The target is NAD(P)H-hydrate dehydratase from Thermoplasmata.

Target sequence: MEALKNLDCCGNVVFTPHAGEFKKLTGIKLPNDLEKRKEIVRKEAEKRNAVILLKGAIDIISDGKHIKLNRIHNEAMTVGGTGDVLAGIAVALLSKGIKPFNSACMAAFINGMAGNMAFEEKSYGMLASDIIEKIPEVIKEYVE

Starting nanobody, numbered sequentially along the chain: EVQLVESGGGLVQAGGSLRLSCVASGISIMFEELAWYRQPPGNERDWVATILFKRTNYADSVKGRFTVSRDNAKNTLYLQMNSLEPEDTATYYCWDYDIEIWGQGTLVTVSS

Co-folded model of the target and the binder:
Amino acid sequence: MEALKNLDCCGNVVFTPHAGEFKKLTGIKLPNDLEKRKEIVRKEAEKRNAVILLKGAIDIISDGKHIKLNRIHNEAMTVGGTGDVLAGIAVALLSKGIKPFNSACMAAFINGMAGNMAFEEKSYGMLASDIIEKIPEVIKEYVE
Amino acid sequence: EVQLVESGGGLVQAGGSLRLSCVASGISIMFEELAWYRQPPGNERDWVATILFKRTNYADSVKGRFTVSRDNAKNTLYLQMNSLEPEDTATYYCWDYDIEIWGQGTLVTVSS
């Protein structure tokens, strides 16, 4: 699990746990029901005054007031280093002064879309470095 | 809680224009894949337009006449409808593909 901080010291933190790390962080074993998971993540983000990006088959992102679900990624993105790519994108966005919730949402989108582009080329042979190589294309095609 | 609320429907004469709004709460529309659908009387809901970041797509029947857009600061999705035809008469809904919710709809009636 990674905690990312805005260096402006405004208390803006992004946590990127998977379900096991979420349990370690919160003491809560997440249910399988999507609606219940969304509300738990929202409440825990609100309680902590932080952004939580819960990683999973559907990523759940909340700052306590807003919910974003991210479905954009693939099975090959479970290889080593893919979580590091996500965290790296989020850190880069935070360092540019982008608000934590927006940084988490954008990072999840960019990472997942780049991963899908890499998967189209290399299938289950893709590596985290292949994701990094696609990031400029995602930004050009979708974000600018 | 997450909500989508449409507005801006009404009665308009053929050849006229109308702008629909869909105000979102509990999400930031900036990151959502959003769409307009419409349901003509007695028919199924038909896809009209989709927006994701800068990408937009349109049904052939509305291409060139309708424009989907958004205002991230107002958290609002728009549908600008020009050169309206009686066949455009429908209840218009906004849809979020990511959260998977519908708005309640707004009725557009185009008189000949």
């Amino acid at each position: 699990m990674e905690a990312l901080k805005n260096l402006d010291c405004c208390g803006n933190v992004v946590f990127t746990p998977h379900a096991g790390e979420f349990k370690k962080l919160t003491g809560i074993k997440l249910p399988n029901d999507l609606e219940k998971r969304k509300e738990i993540v929202r409440k825990e983000a609100e309680k902590r005054n932080a952004v939580i990006l819960l990683k999973g088959a559907i990523d759940i992102i909340s700052d306590g007031k807003h919910i974003k679900l991210n479905r954009i990624h693939n099975e090959a993105m479970t290889v080593g280093g893919t979580g590091d790519v996500l965290a790296g994108i989020a850190v880069a966005l935070l360092s540019k002064g982008i608000k934590p919730f927006n940084s988490a949402c954008m990072a999840a989108f960019i990472n997942g879309m780049a991963g899908n582009m890499a998967f189209e080329e290399k299938s289950y042979g893709m590596l985290a470095s292949d994701i990094i190589e696609k990031i400029p294309e995602v930004i050009k095609e979708y974000v600018e | 809680e997450v909500q989508l609320v449409e507005s801006g429907g009404g009665l308009v004469q053929a050849g006229g224009s109308l702008r629909l709004s869909c105000v979102a709460s509990g999400i930031s529309i900036m990151f959502e894949e959003l769409a307009w659908y419409r349901q003509p009387p007695g028919n199924e809901r038909d896809w009209v337009a989709t927006i994701l970041f800068k990408r937009t797509n349109y049904a052939d029947s509305v291409k060139g006449r309708f424009t989907v857009s958004r205002d991230n600061a107002k958290n609002t999705l728009y549908l600008q409808m020009n050169s309206l035809e009686p066949e455009d008469t429908a209840t218009y809904y906004c849809w979020d593909y990511d959260i998977e919710i519908w708005g309640q709809g707004t009725l557009v009636t185009v008189s000949s």

All structures and binding outcomes described here are computed predictions, not experimental measurements.

## Design 1: F31H

F31H, in the binder's CDR1, leaves predicted affinity about unchanged. Phe31 packs against target residues Lys68, Asn102, Cys105 and Met106, and its backbone hydrogen-bonds to Lys68. Histidine keeps that bond and adds one to Asn102, but gives up the packing on Lys68 and Met106. Elsewhere, binder residues Ser28 and Met30 gain contacts while Lys54 loses some, so gains and losses may cancel. The starting design is retained.

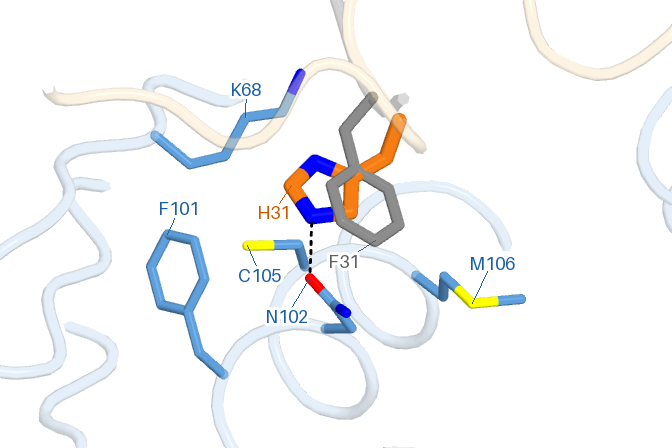
F31H beside target Lys68, Asn102, Cys105 and Met106, with the old side chain in gray, the new one in orange and target residues in blue. The close-ups each come from a single predicted structure, whose polar contacts are dashed; the text follows the consensus of the predictions, so the two can differ.

## Design 2: R55D

R55D, in CDR2, is expected to reduce affinity sharply. Arg55 packs against the target's Tyr142 and hydrogen-bonds to it; with aspartate, the model finds no reliable binding arrangement. A short, negative side chain probably cannot reproduce these contacts, and it may be repelled by the target's nearby Glu141. Arg55 stays.

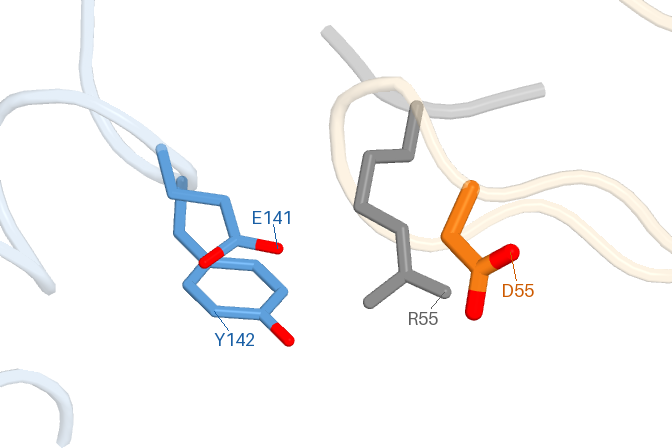
R55D with target Glu141 and Tyr142.

## Design 3: E100R

With E100R, in CDR3, predicted affinity increases. Glu100 forms a salt bridge with the target's Arg71, whereas Arg100 packs against that residue, bringing two positive charges together. Arginines can stack through their flat guanidinium groups, but the contacts alone do not explain why this should outperform a salt bridge. This becomes the best design so far, and in its model the binder's Arg55 forms a salt bridge with the target's Glu141.

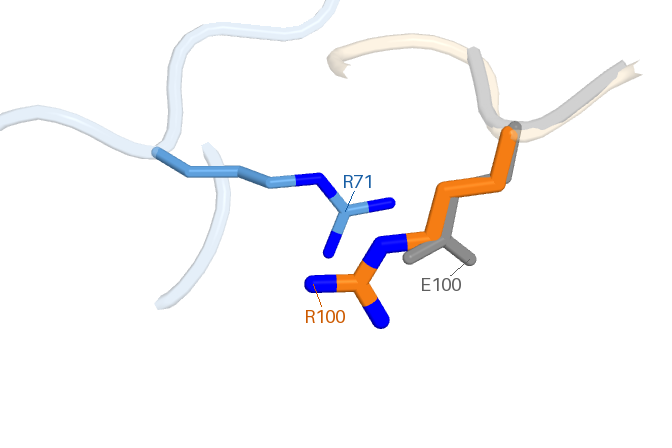
E100R with target Arg71.

## Design 4: F31M + R55E

F31M + R55E makes the nanobody much less likely to bind, by the model. No dependable complex is predicted. Methionine removes the aromatic ring from the target patch around Cys105, and glutamate puts a negative charge where arginine paired with the target's Glu141. The charge reversal is a plausible cause, given R55D, but the two effects cannot be separated. Neither substitution is kept.

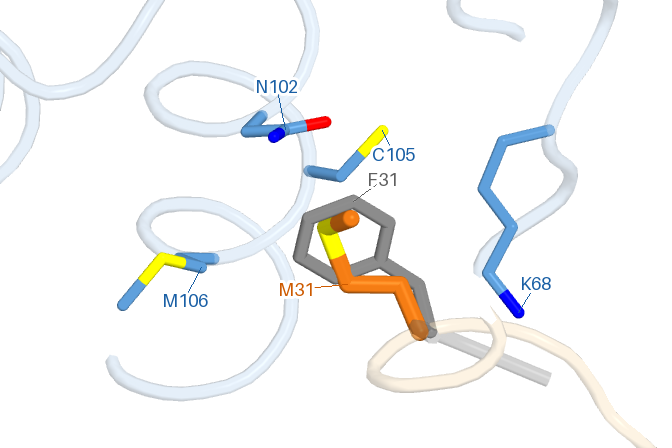
F31M with target Lys68, Asn102, Cys105 and Met106.

## Design 5: S28T + L52N

The pair S28T + L52N is computed to be strongly unfavorable. Ser28 in CDR1 only grazes the target's His66 and Phe101, while Leu52 in CDR2 packs on its Phe109. The variant has no well-defined placement on the target. Polar asparagine seems a poor replacement for a leucine lying against an aromatic ring, although threonine may also contribute. Both substitutions are dropped.

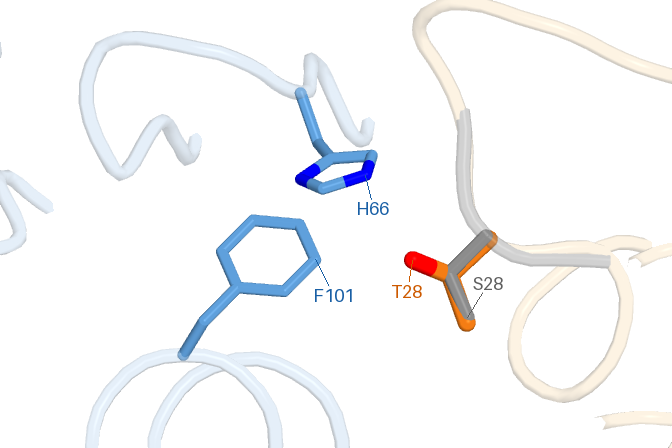
S28T, superimposed on the earlier design's pose, with target His66 and Phe101.

## Design 6: I99N

Predicted affinity decreases with I99N, in CDR3. Ile99 packs against Leu69 on a target strand, while asparagine makes only glancing contact with Leu69 and Lys38. The binder's neighboring Asp98 gains packing on Leu69 and Arg71, apparently too little to compensate. The target's leucine seems to need a nonpolar partner, and Ile99 is retained.

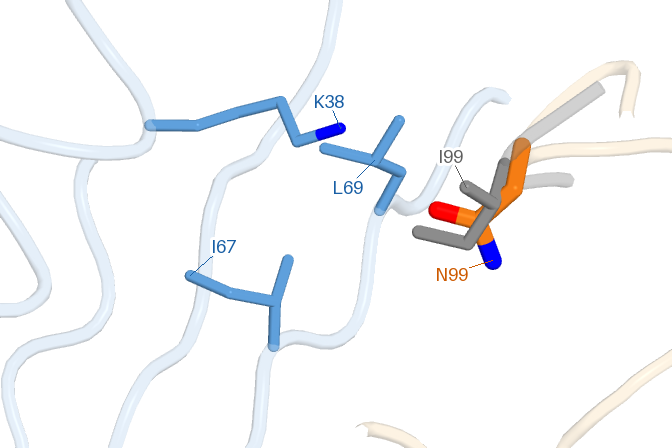
I99N with target Lys38, Ile67 and Leu69.

## Design 7: R100W

R100W is expected to reduce affinity. Tryptophan still packs on the target's Arg71 and removes the pairing of like charges, and the binder's Ile99 gains a contact with target Ile67. These changes look helpful, so the contacts do not account for the result. Packing against Arg71 is evidently not enough, and Arg100 remains.

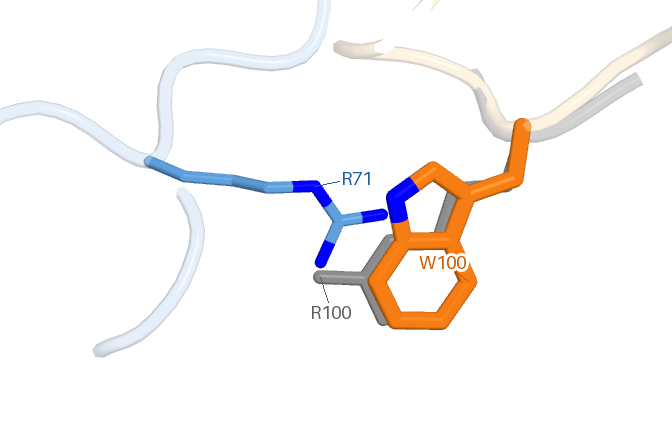
R100W with target Arg71.

## Design 8: R55F

R55F causes a large decrease in predicted affinity. Phenylalanine could in principle stack on the target's Tyr142, but it cannot replace arginine's salt bridge with Glu141, and the model no longer settles on a convincing complex. Avoiding a negative charge at position 55 therefore seems insufficient. The substitution is discarded.

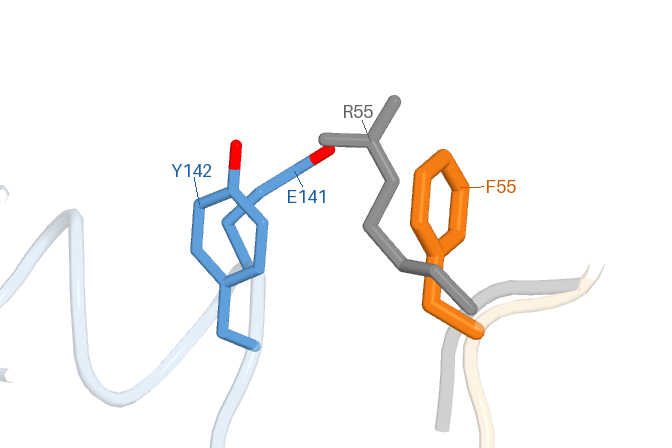
R55F, superimposed on the earlier design's pose, with target Glu141 and Tyr142.

## Design 9: R55K

R55K is computed to be roughly neutral. Lysine preserves both the salt bridge with the target's Glu141 and the packing on Tyr142, and the binder's Lys54 gains a hydrogen bond to the backbone of target Glu144. This suggests that a positive charge on a long side chain matters more than the guanidinium group itself. With no clear gain, Arg55 stays.

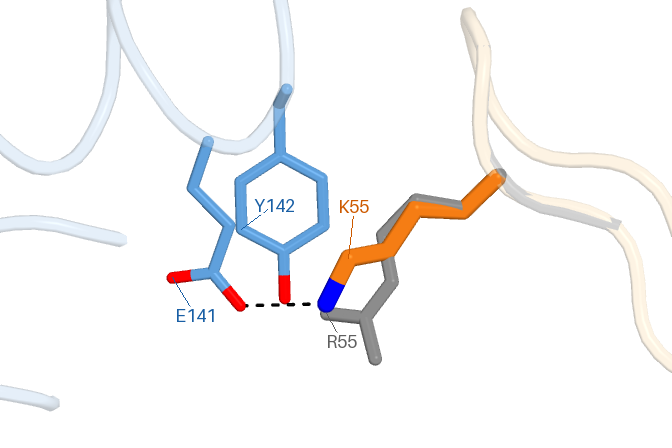
R55K with target Glu141 and Tyr142.

## Design 10: S28V

S28V is expected to enhance affinity. Where serine merely brushes the target's His66 and Phe101, valine packs against both. Its branched, nonpolar side chain probably covers these rings better than a small hydroxyl-bearing one. The binder's Lys54 also gains the hydrogen bond to the backbone of target Glu144, though that bond accompanied R55K without clear benefit. The best design so far now carries S28V + E100R.

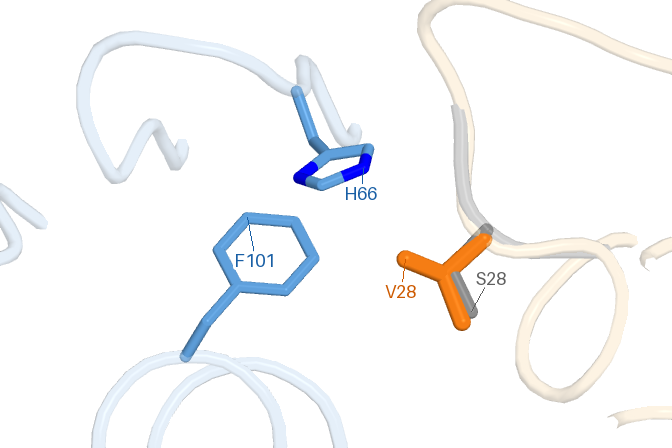
S28V with target His66 and Phe101.

## Design 11: R55I + R100E

With R55I + R100E, the nanobody is less likely to bind, by the model. Ile55 keeps the packing on the target's Tyr142 but loses the salt bridge to Glu141, while Glu100 restores the original salt bridge to target Arg71. A complex is still predicted, so a positive charge at position 55 is not an absolute requirement. Either substitution could explain the decline, and neither is kept.

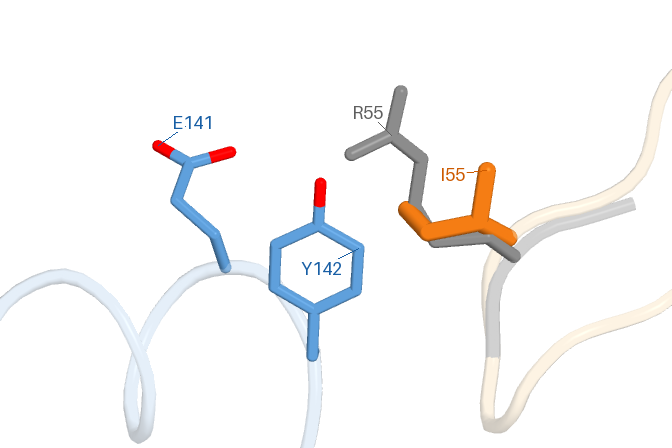
R55I with target Glu141 and Tyr142.

## Design 12: F31Y + R55G

F31Y + R55G is expected to reduce affinity greatly. The model cannot place this variant with confidence. Tyrosine adds a hydroxyl to a ring already in contact with the target's Cys105 and Met106, and glycine removes the whole side chain that engages target Glu141 and Tyr142. The latter loss may suffice, so the design says little about tyrosine alone. Both are set aside.

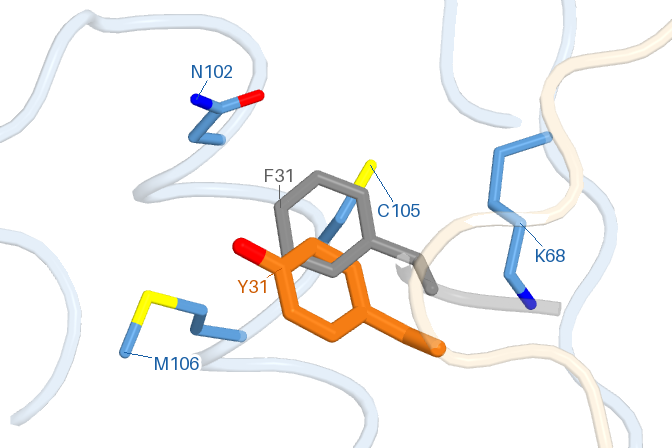
F31Y with target Lys68, Asn102, Cys105 and Met106.

## Design 13: M30Q + F53M

M30Q + F53M is computed to be favorable. Met30 in CDR1 has no consistent contact with the target, whereas Gln30 lightly touches its Asn102 and Met106. In CDR2, Met53 packs against the same target residues as Phe53: Met106, Phe109 and Tyr142. Flexible methionine may fit this hydrophobic surface better, and glutamine may suit a partly exposed position, but neither can be credited individually. Both join the best design so far.

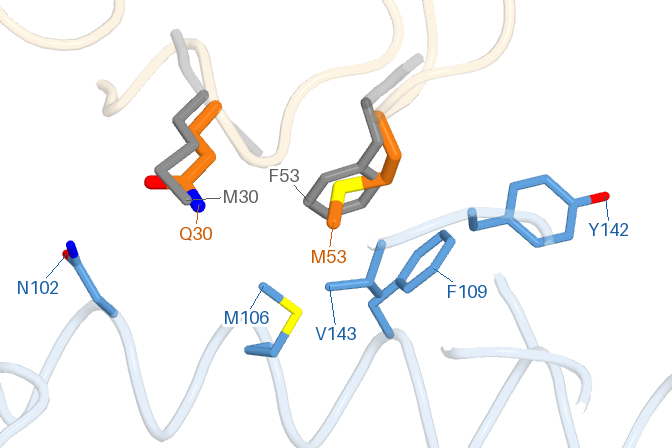
M30Q + F53M with target Asn102, Met106, Phe109, Tyr142 and Val143.

## Design 14: R55K

On this new background, R55K has little effect on predicted affinity. Arg55 now makes a hydrogen bond to the target's Tyr142 as well as packing on it and pairing with Glu141. Lysine loses the hydrogen bond, keeps the other interactions and adds packing on Glu141. The charge pair again appears to be the more important feature, and Arg55 is retained.

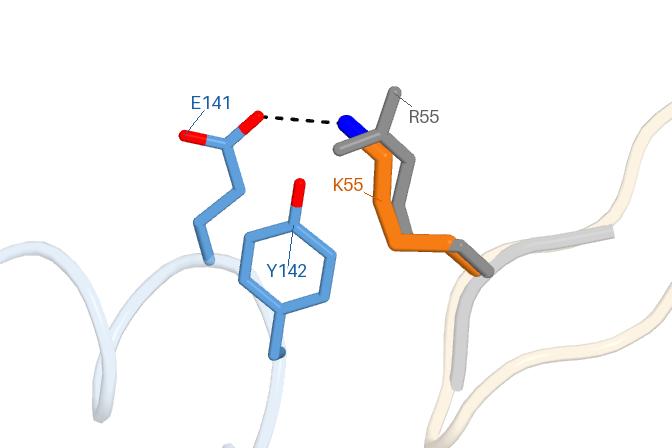
R55K with target Glu141 and Tyr142.

## Design 15: R100D

R100D lowers predicted affinity. Although its charge complements the target's Arg71, aspartate makes no lasting contact with the target, and arginine's packing is lost. The side chain may be too short to reach, but length cannot be the whole explanation at this position, since glutamate and tryptophan both reach Arg71 and also score below arginine. Arg100 stays.

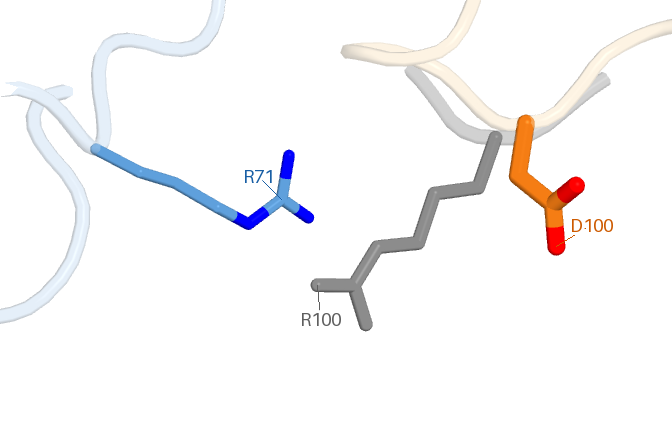
R100D with target Arg71.

## Design 16: V28Q + R100H

The combination V28Q + R100H is computed to be unfavorable. Gln28 still packs on the target's His66 and Phe101, and His100 still packs on its Arg71, so the contacts offer no clear explanation. The decline would fit a preference for a nonpolar residue at position 28, for arginine at position 100, or both. Neither substitution is carried forward.

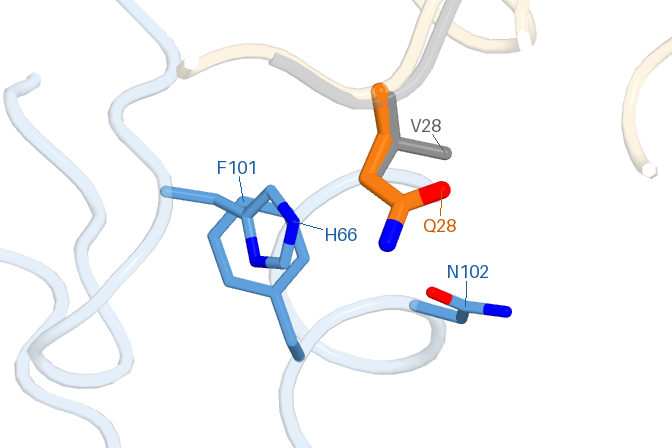
V28Q with target His66, Phe101 and Asn102.

## Design 17: G26Y + L52V

Predicted affinity decreases steeply with G26Y + L52V. Gly26 in CDR1 makes a backbone-to-backbone hydrogen bond with the target's Ile67, whereas Tyr26 barely reaches that residue. Val52 packs on target Phe109 and also on Tyr142, but the binder's adjacent Met53 loses its contact with target Met106. The shorter valine may shift CDR2, or tyrosine may disturb the backbone pairing. The pair is not adopted.

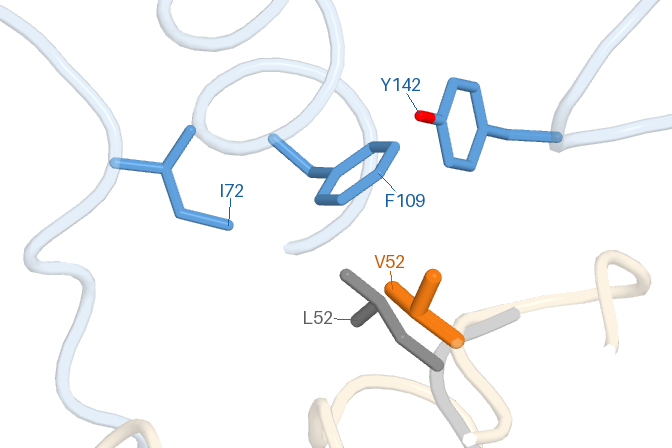
L52V with target Ile72, Phe109 and Tyr142.

## Design 18: G26Y

G26Y alone leaves predicted affinity essentially the same. Tyr26 maintains the backbone hydrogen bond with the target's Ile67 and adds packing on Lys65. Because tyrosine is tolerated here, the previous large loss probably comes from L52V, either by itself or in combination with G26Y. The extra contact brings no clear advantage, and Gly26 stays.

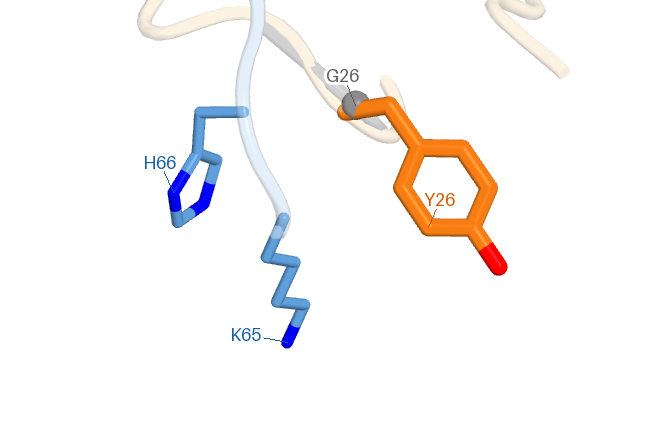
G26Y with target Lys65 and His66.

## The resulting nanobody

The best design overall is design 13, which carries S28V + M30Q + F53M + E100R. Its interface is modelled with confidence, and its predicted affinity is much higher than that of the starting nanobody.

Final sequence: EVQLVESGGGLVQAGGSLRLSCVASGIVIQFEELAWYRQPPGNERDWVATILMKRTNYADSVKGRFTVSRDNAKNTLYLQMNSLEPEDTATYYCWDYDIRIWGQGTLVTVSS

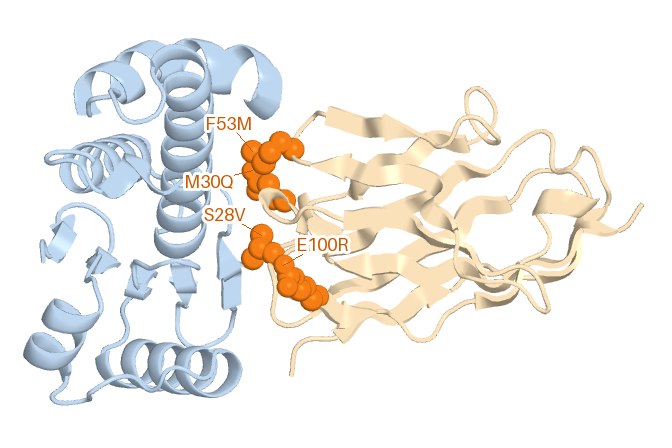
The final complex, with the target in pale blue, the binder in pale orange and the side chains that differ from the start as orange spheres.

## What the target wants from a binder

The predictions favor nonpolar side chains against the target's hydrophobic surfaces: binder Val28 on His66 and Phe101, Leu52 on Phe109, Met53 on Met106, Phe109 and Tyr142, and Ile99 on Leu69. The evidence for Met53 is shared with Gln30. Binder Phe31 covers the patch around target Cys105, where histidine does about as well.

They also favor a long, positive side chain, arginine or lysine, at binder position 55, facing the target's Glu141 and Tyr142. At position 100, arginine is preferred to the alternatives tried, despite lying beside the target's Arg71.

Polar contacts complete the modelled interface. Binder Glu32 and Asp98 form salt bridges with target Lys68, and Lys54 hydrogen-bonds to the backbone near the target's C-terminus, though none of these binder residues is tested by substitution. Position 26 pairs with target Ile67 through its backbone and accepts glycine or tyrosine.

The predictions argue against acidic residues or phenylalanine at position 55, asparagine at 99 and, on evidence from paired substitutions, replacing Leu52 with asparagine or valine. They also caution against choosing a residue only because it offers an opposite charge or an extra contact, since neither guarantees higher predicted affinity for this target.